Reverse transcriptase poses a mixed chemical problem at this site: a leucine-rich helix and a neighboring loop offer nonpolar surface, but charged side chains and exposed backbone lie alongside. A binder must cover the first without leaving the others buried and unpaired. All structures and binding effects described here come from computation, and none from experiment.

Target sequence: MDLMYERRGFIIAAQDQCIKTNYYRNKILKDGTDPMCRICGKNQETIDLVSGCSELSKTEYIHRHNKAAAYLHWAICKHYNIEVKDKYYEHEPSTVEDNEEATIMWDMPIQTDREIKANRPDIVVKNKKEKTCLLIDMSIPTERNTSVKTSEKLSKYKDLEIEIQRMWGMKTTTIPVVIGALGLIKKGMEKYVKKIPGNIRVQEIQKVALLGPAHILRRALSIK

Starting minibinder, 64 residues: DERLNEVTLAFAIAIFSGSLGDVEYALREAKQYYRETDDPDNKDLLQFQIDTLEEILSLIRARQ

Predicted starting complex, target first:
Amino acid sequence: MDLMYERRGFIIAAQDQCIKTNYYRNKILKDGTDPMCRICGKNQETIDLVSGCSELSKTEYIHRHNKAAAYLHWAICKHYNIEVKDKYYEHEPSTVEDNEEATIMWDMPIQTDREIKANRPDIVVKNKKEKTCLLIDMSIPTERNTSVKTSEKLSKYKDLEIEIQRMWGMKTTTIPVVIGALGLIKKGMEKYVKKIPGNIRVQEIQKVALLGPAHILRRALSIK
Amino acid sequence: DERLNEVTLAFAIAIFSGSLGDVEYALREAKQYYRETDDPDNKDLLQFQIDTLEEILSLIRARQ
Repeated sequence: MDLMYERRGFIIAAQDQCIKTNYYRNKILKDGTDPMCRICGKNQETIDLVSGCSELSKTEYIHRHNKAAAYLHWAICKHYNIEVKDKYYEHEPSTVEDNEEATIMWDMPIQTDREIKANRPDIVVKNKKEKTCLLIDMSIPTERNTSVKTSEKLSKYKDLEIEIQRMWGMKTTTIPVVIGALGLIKKGMEKYVKKIPGNIRVQEIQKVALLGPAHILRRALSIK
Repeated sequence: DERLNEVTLAFAIAIFSGSLGDVEYALREAKQYYRETDDPDNKDLLQFQIDTLEEILSLIRARQ
């Protein structure tokens, strides 16, 4: 248990990108640098790909966020009886889905009467019957940054909430969905996820957060 | 669920390090909690972890 918590701290710090360089210098170059930085260097099969040193790693990070947000979109559409595929991982979100009960907007800026800088939440859900609007925004930061990122999202969309209330007459709430890059969840995140319509499983979001890193390792180990 | 987070942390360390010992440890922990939990959502996540770790273990051993 104590060893696992020490390694947890190491993994979290490696995600901050500074550990990669210091770990390489400490482990490979032997210069006494704290190995809490990102891992890089001669262990390419397992570390350089996970560390994001290649274009493949950048693609996997982008895909990870988009796949997790698409799962949310799939679950929301299903809740409002909008036709979706059986499997969420086959789901390709449309920019706008609209029916008598709801409008669901995907990855698009919200046009506002006055200019608002933070105007592109991942998903916007307008409930026409209840006259409510959800601004759903997701990120997968390092574990040490999950609380800061959560607070940042709540603050970031405050102006948009006010403008939507004024323009559309809808009670508007921002829902941050923040899962650590190691798949760990903080207490309170389930509370936010429960506010999203649909039967959303936090465990599924955790799985999606881990798919990219696992894929990178599998590919690294497959290279001879 | 704090036990799920502990098992998931072990999984993440194994994936990041790629070390045989970390993979074997995480696999053992994931299988243990899979047997103990009755939550089907936990079982689904743990099954993903087990399947992934077994594949990784096979690849590590093939490189020996």

Each design mutates the baseline, the best binder so far. Target residues are always marked as such; all others are the binder's.

## Design 1

Problem: What follows from A14Y/G18T, in helix 1 and the next loop?

Solution: The design is predicted to bind far more weakly. Both original residues graze target L217, and the variant cannot be placed reliably, perhaps because larger side chains lack room.

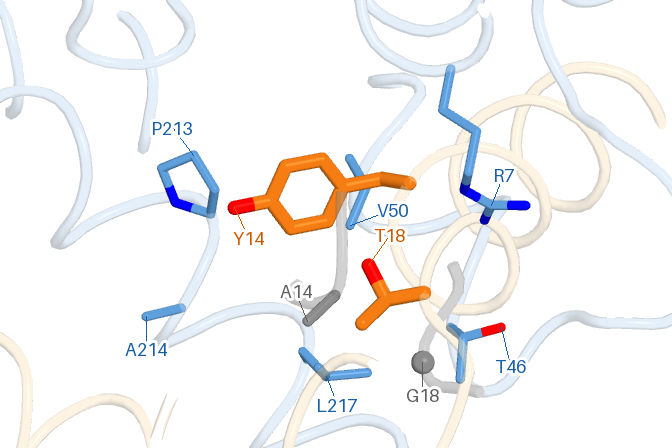
A14Y/G18T overlaid on the baseline pose near target P213 and L217, with old side chains gray, new ones orange and target residues blue. Each close-up shows one of several predicted models, with close polar atoms joined by dashes; only those that persist from model to model count as bonds in the text.

## Design 2

Problem: How does S19E/D22N, in that loop and helix 2, fare?

Solution: It is expected to enhance affinity and becomes the baseline. Position 22 gives up its salt bridge to target R7, while position 19, previously unpartnered, bridges to target R25 and R38. The binder also shifts, and neither mutation can be credited alone.

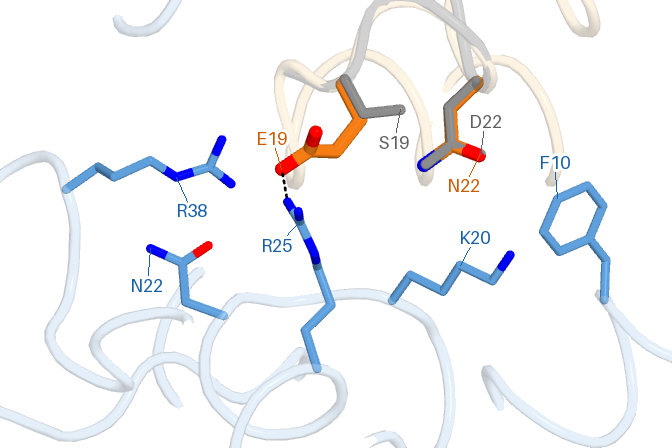
S19E/D22N near target F10, R25 and R38, with the old binder superimposed.

## Design 3

Problem: What does T8I do in helix 1?

Solution: It is computed to be unfavorable. Both residues rest against target G183 and L184, so the contacts leave the loss unexplained.

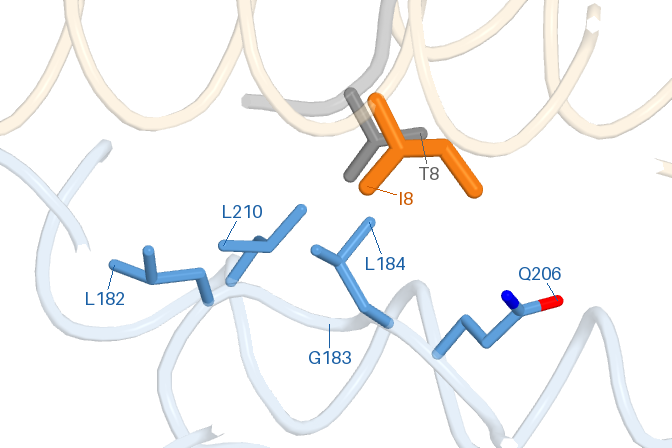
T8I beside target G183 and L184.

## Design 4

Problem: How does F16L/S17Y, at the end of helix 1, compare?

Solution: It is predicted to be very damaging. F16 lies against target V50, S51, L182 and P213, whereas leucine keeps only target L182. Both positions also lose backbone hydrogen bonds to target R38. Either loss could contribute.

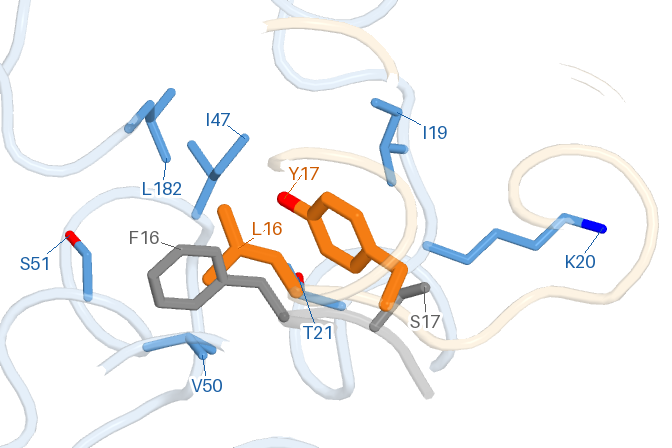
F16L/S17Y near target V50, S51 and L182.

## Design 5

Problem: What comes of F48W in helix 3?

Solution: The design is predicted to bind more tightly, and W48 is carried forward. Both rings meet target K207, L210 and L211, but the larger indole probably covers them more fully. Nearby, D44 loses both a salt bridge to target K207 and a like-charge approach to target E204.

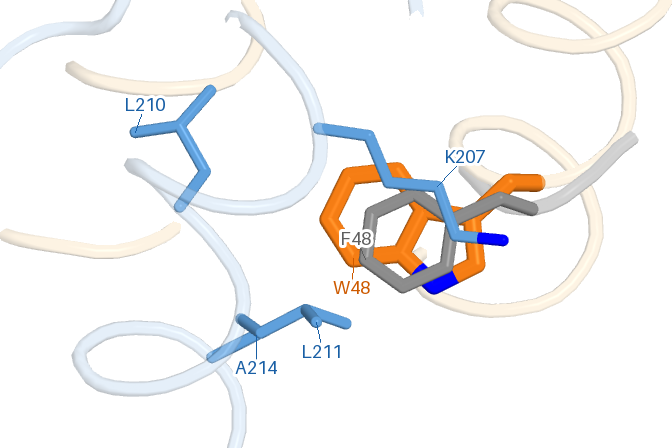
F48W against target K207, L210 and L211.

## Design 6

Problem: What happens with T8G/Y25A, in helices 1 and 2?

Solution: The pair is expected to reduce affinity. Position 8 loses its packing with target G183 and L184, and position 25 leaves target F10. Glycine may also loosen the helix.

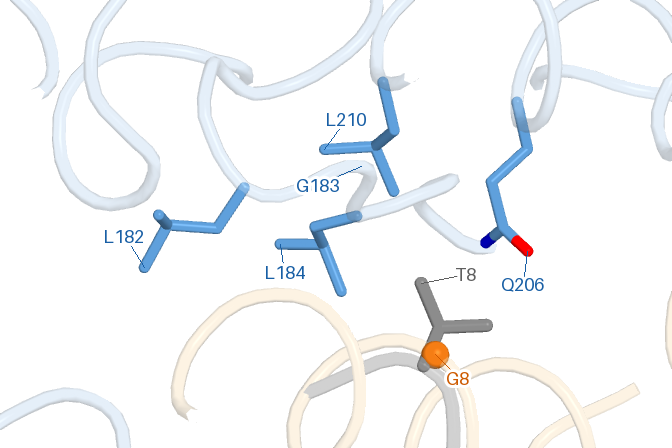
T8G near target L182, G183 and L184.

## Design 7

Problem: Does R3E/N22L, in helices 1 and 2, matter?

Solution: It is predicted to be tolerated, with no clear gain, so the baseline stays. Position 3 no longer puts positive charge near target R7, but the binder shifts and E6 loses its salt bridge to that arginine. These effects may cancel. Neither new side chain finds a lasting partner.

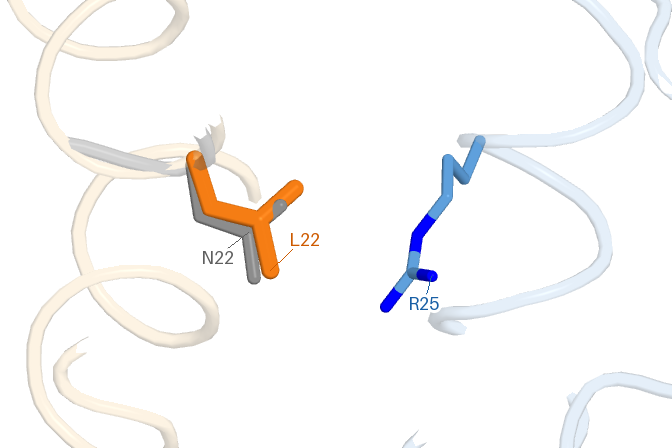
N22L near target R25, with the old binder superimposed.

## Design 8

Problem: How does D1N/F16R, at the N-terminus and in helix 1, rank?

Solution: It is about level by the score and is not kept. Position 1 still only brushes target E190. In a shifted pose, R16 retains packing with target L182 and P213 and hydrogen-bonds to the backbone of target V50 and A181. Repulsion from nearby target R64 may offset those bonds.

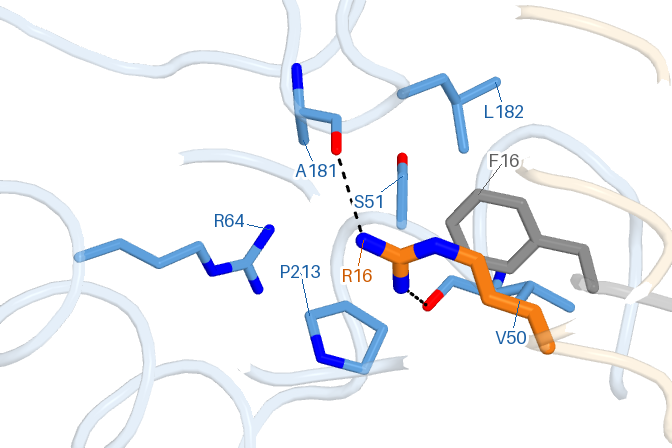
F16R among target V50, R64, A181, L182 and P213.

## Design 9

Problem: What is the effect of N42D/L45F in helix 3?

Solution: It is predicted to be advantageous and becomes the baseline. Position 42 still hydrogen-bonds to target Q203, and position 45 still sits against target Q203, Q206 and K207. The ring may cover these long side chains better, or the acid may suit the basic surroundings; the paired change cannot distinguish the two.

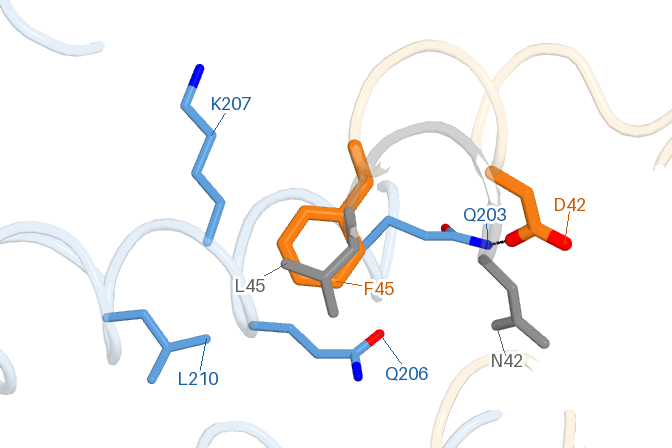
N42D/L45F beside target Q203, Q206 and K207.

## Design 10

Problem: What results from F16Q/E55Y, in helices 1 and 3?

Solution: The design is far inferior by the score. The binder shifts, and Q16 loses target P213 and scarcely reaches target L182. Y55 still leans on target R218 but cannot form glutamate's salt bridge. Both losses plausibly count.

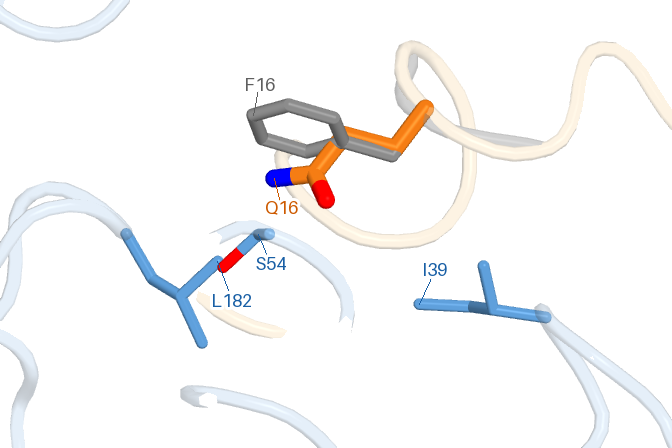
F16Q near target L182, with the old binder superimposed.

## Design 11

Problem: How does T8L/W48P, in helices 1 and 3, perform?

Solution: It is computed to be strongly unfavorable. T8 covers target G183 and L184, and W48 covers target K207, L210 and L211, but the variant yields no trustworthy complex. Proline removes the aromatic ring and probably distorts helix 3, though T8L may share the blame.

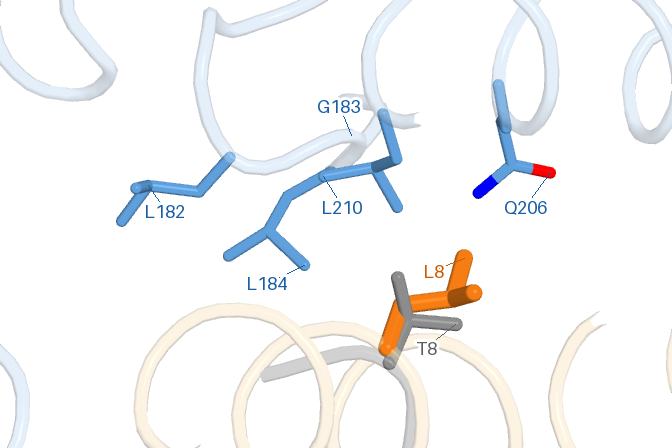
T8L overlaid on the baseline pose near target G183 and L184.

## Design 12

Problem: What does L4Y/F11M do in helix 1?

Solution: The design is predicted to bind more weakly. Y4 turns glancing contacts with target Q203 and Q206 into packing and a hydrogen bond, but M11 only skims target L210, where F11 sat firmly. The nonpolar loss may outweigh the gain.

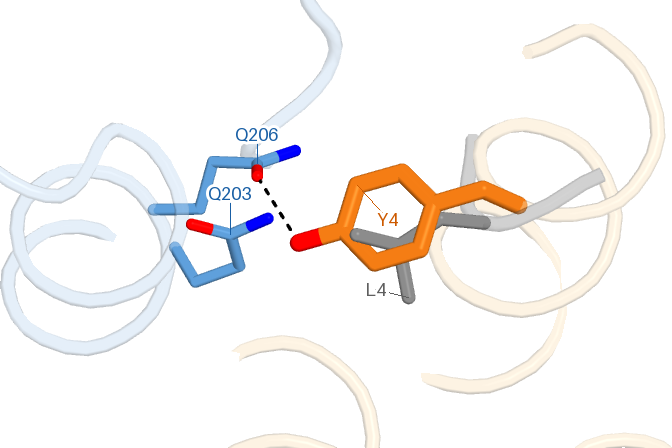
L4Y beside target Q203 and Q206, with the old binder superimposed.

## Design 13

Problem: How does I56Y, in helix 3, compare?

Solution: It is computed to be roughly neutral and is not adopted. Tyrosine keeps target L217 and L221, adds target A214 and R218, and hydrogen-bonds to the alanine's backbone. Meanwhile L59 loses target R218, which may offset the additions.

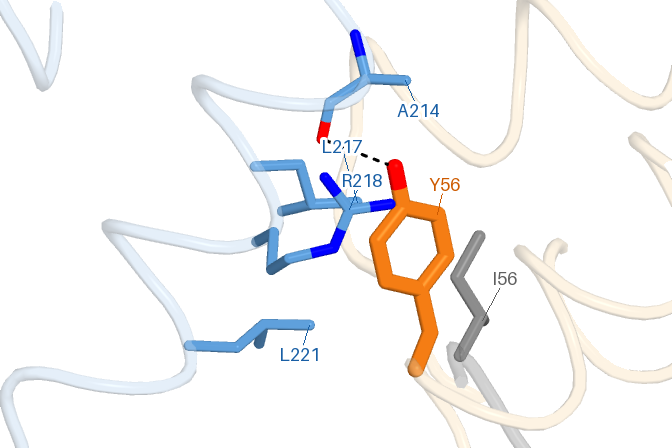
I56Y among target A214, L217, R218 and L221.

## Design 14

Problem: What follows from N5I/R63I, in helices 1 and 3?

Solution: It is expected to reduce affinity sharply, and no dependable binding mode emerges. N5 hydrogen-bonds to the backbone of target I185, and R63 to that of target L221 and I223. Isoleucine side chains cannot do this, a likely reason for the drop.

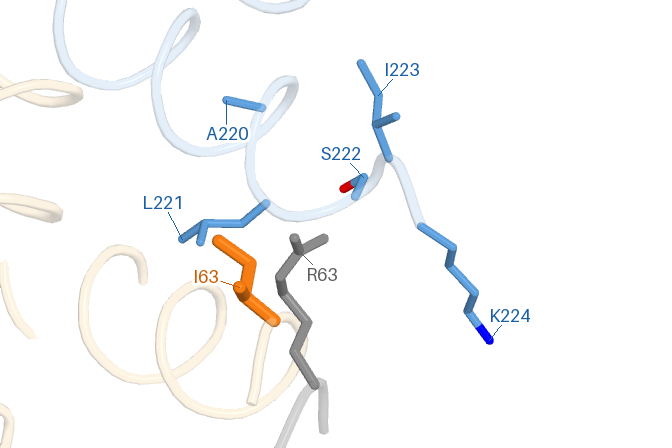
R63I overlaid on the baseline pose near target L221 and I223.

## Design 15

Problem: How does L9S/I56R, in helices 1 and 3, fare?

Solution: It is predicted to be severely damaging. The binder moves, and position 9 trades target L184 for target L182. Position 56 abandons target L217 and L221 and brings positive charge near target R218, probably exchanging nonpolar burial for repulsion.

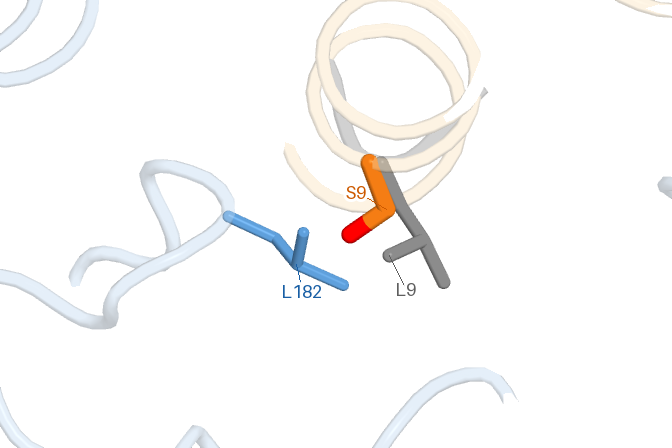
L9S near target L182, with the old binder superimposed.

## Design 16

Problem: What comes of F16W/S17Y in helix 1?

Solution: It is inferior by the score. W16 keeps target L182 and P213 and adds target V50, while Y17 loses serine's contact with target F10 and just grazes target I47. S17Y, shared with design 4, is a suspect but is never tested alone.

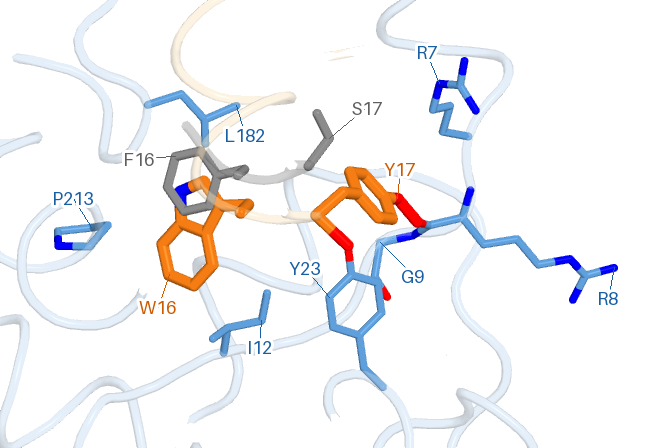
F16W/S17Y near target L182 and P213.

## Design 17

Problem: What does G18K do in the loop after helix 1?

Solution: The design is predicted to bind much more weakly. G18 lightly touches target L217, and the variant's placement is uncertain. As in design 1, the loop may need glycine's small size or backbone freedom.

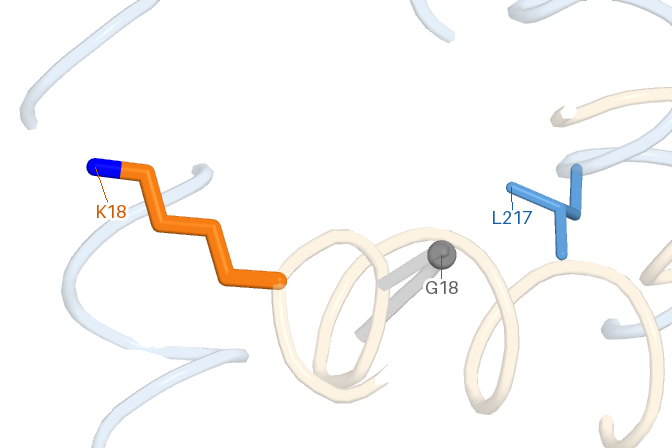
G18K overlaid on the baseline pose near target L217.

## Design 18

Problem: How does A14V/Y25G, in helices 1 and 2, rank?

Solution: It is computed to be highly unfavorable, with no convincing docked arrangement. A14 hardly meets target L217, and Y25 only brushes target L3 and R7, so lost contacts explain little. Valine and glycine are poorer helix formers and may destabilize the binder itself.

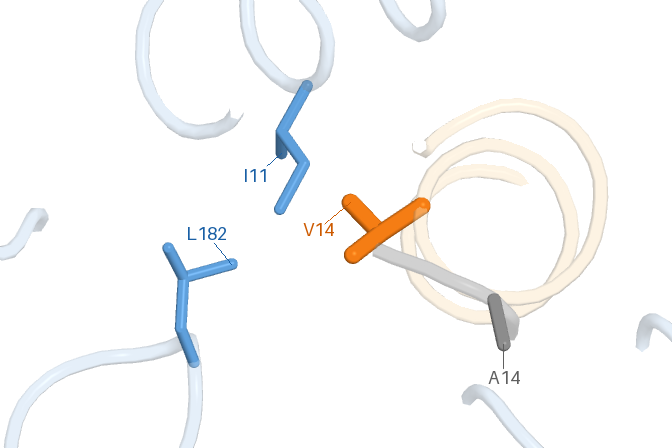
A14V overlaid on the baseline pose near target I11 and L182.

## What the predictions favor

The best overall is design 9, which carries S19E/D22N/N42D/L45F/F48W. It is far superior to the start by the score, and its interface is modelled with confidence.

Final sequence: DERLNEVTLAFAIAIFSGELGNVEYALREAKQYYRETDDPDDKDFLQWQIDTLEEILSLIRARQ

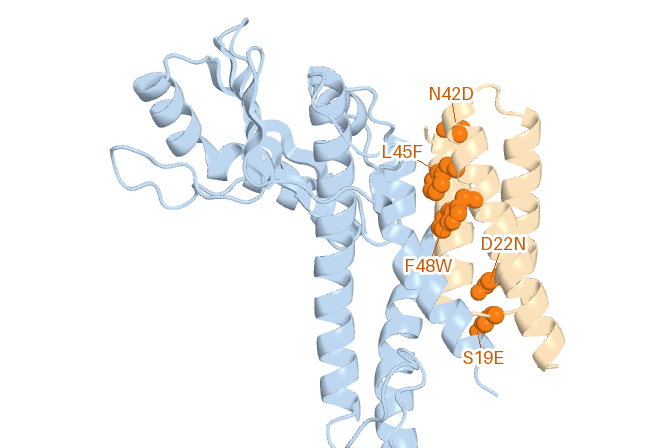
The final complex, with the target pale blue, the binder pale orange and side chains that differ from the start as orange spheres.

The predictions favor two helices sharing a largely nonpolar face. On helix 3, they prefer aromatic F45 and W48 over target Q203 to L211, with uncharged bulk at position 56 against target L217 and L221. On helix 1, they prefer threonine at position 8 beside target G183 and L184, and retain nonpolar L9 on target L184 and F11 on target L210. Position 16 appears to need enough reach to span target L182 and P213.

Polar groups border this face. N5 and R63 hydrogen-bond to the target backbone, D42 to target Q203, and acids D41, D44 and E55 pair with target R201 or R218. S19E/D22N is favored as a pair, although the E19 salt bridges are absent from the final model.

The predictions argue against replacing G18 or putting isoleucine at position 8. From paired mutations, and so less certainly, they also discourage enlarging A14, tyrosine at position 17, proline or glycine within helices, positive charge beside target R218, and nonpolar replacements for the residues that bond to the target backbone.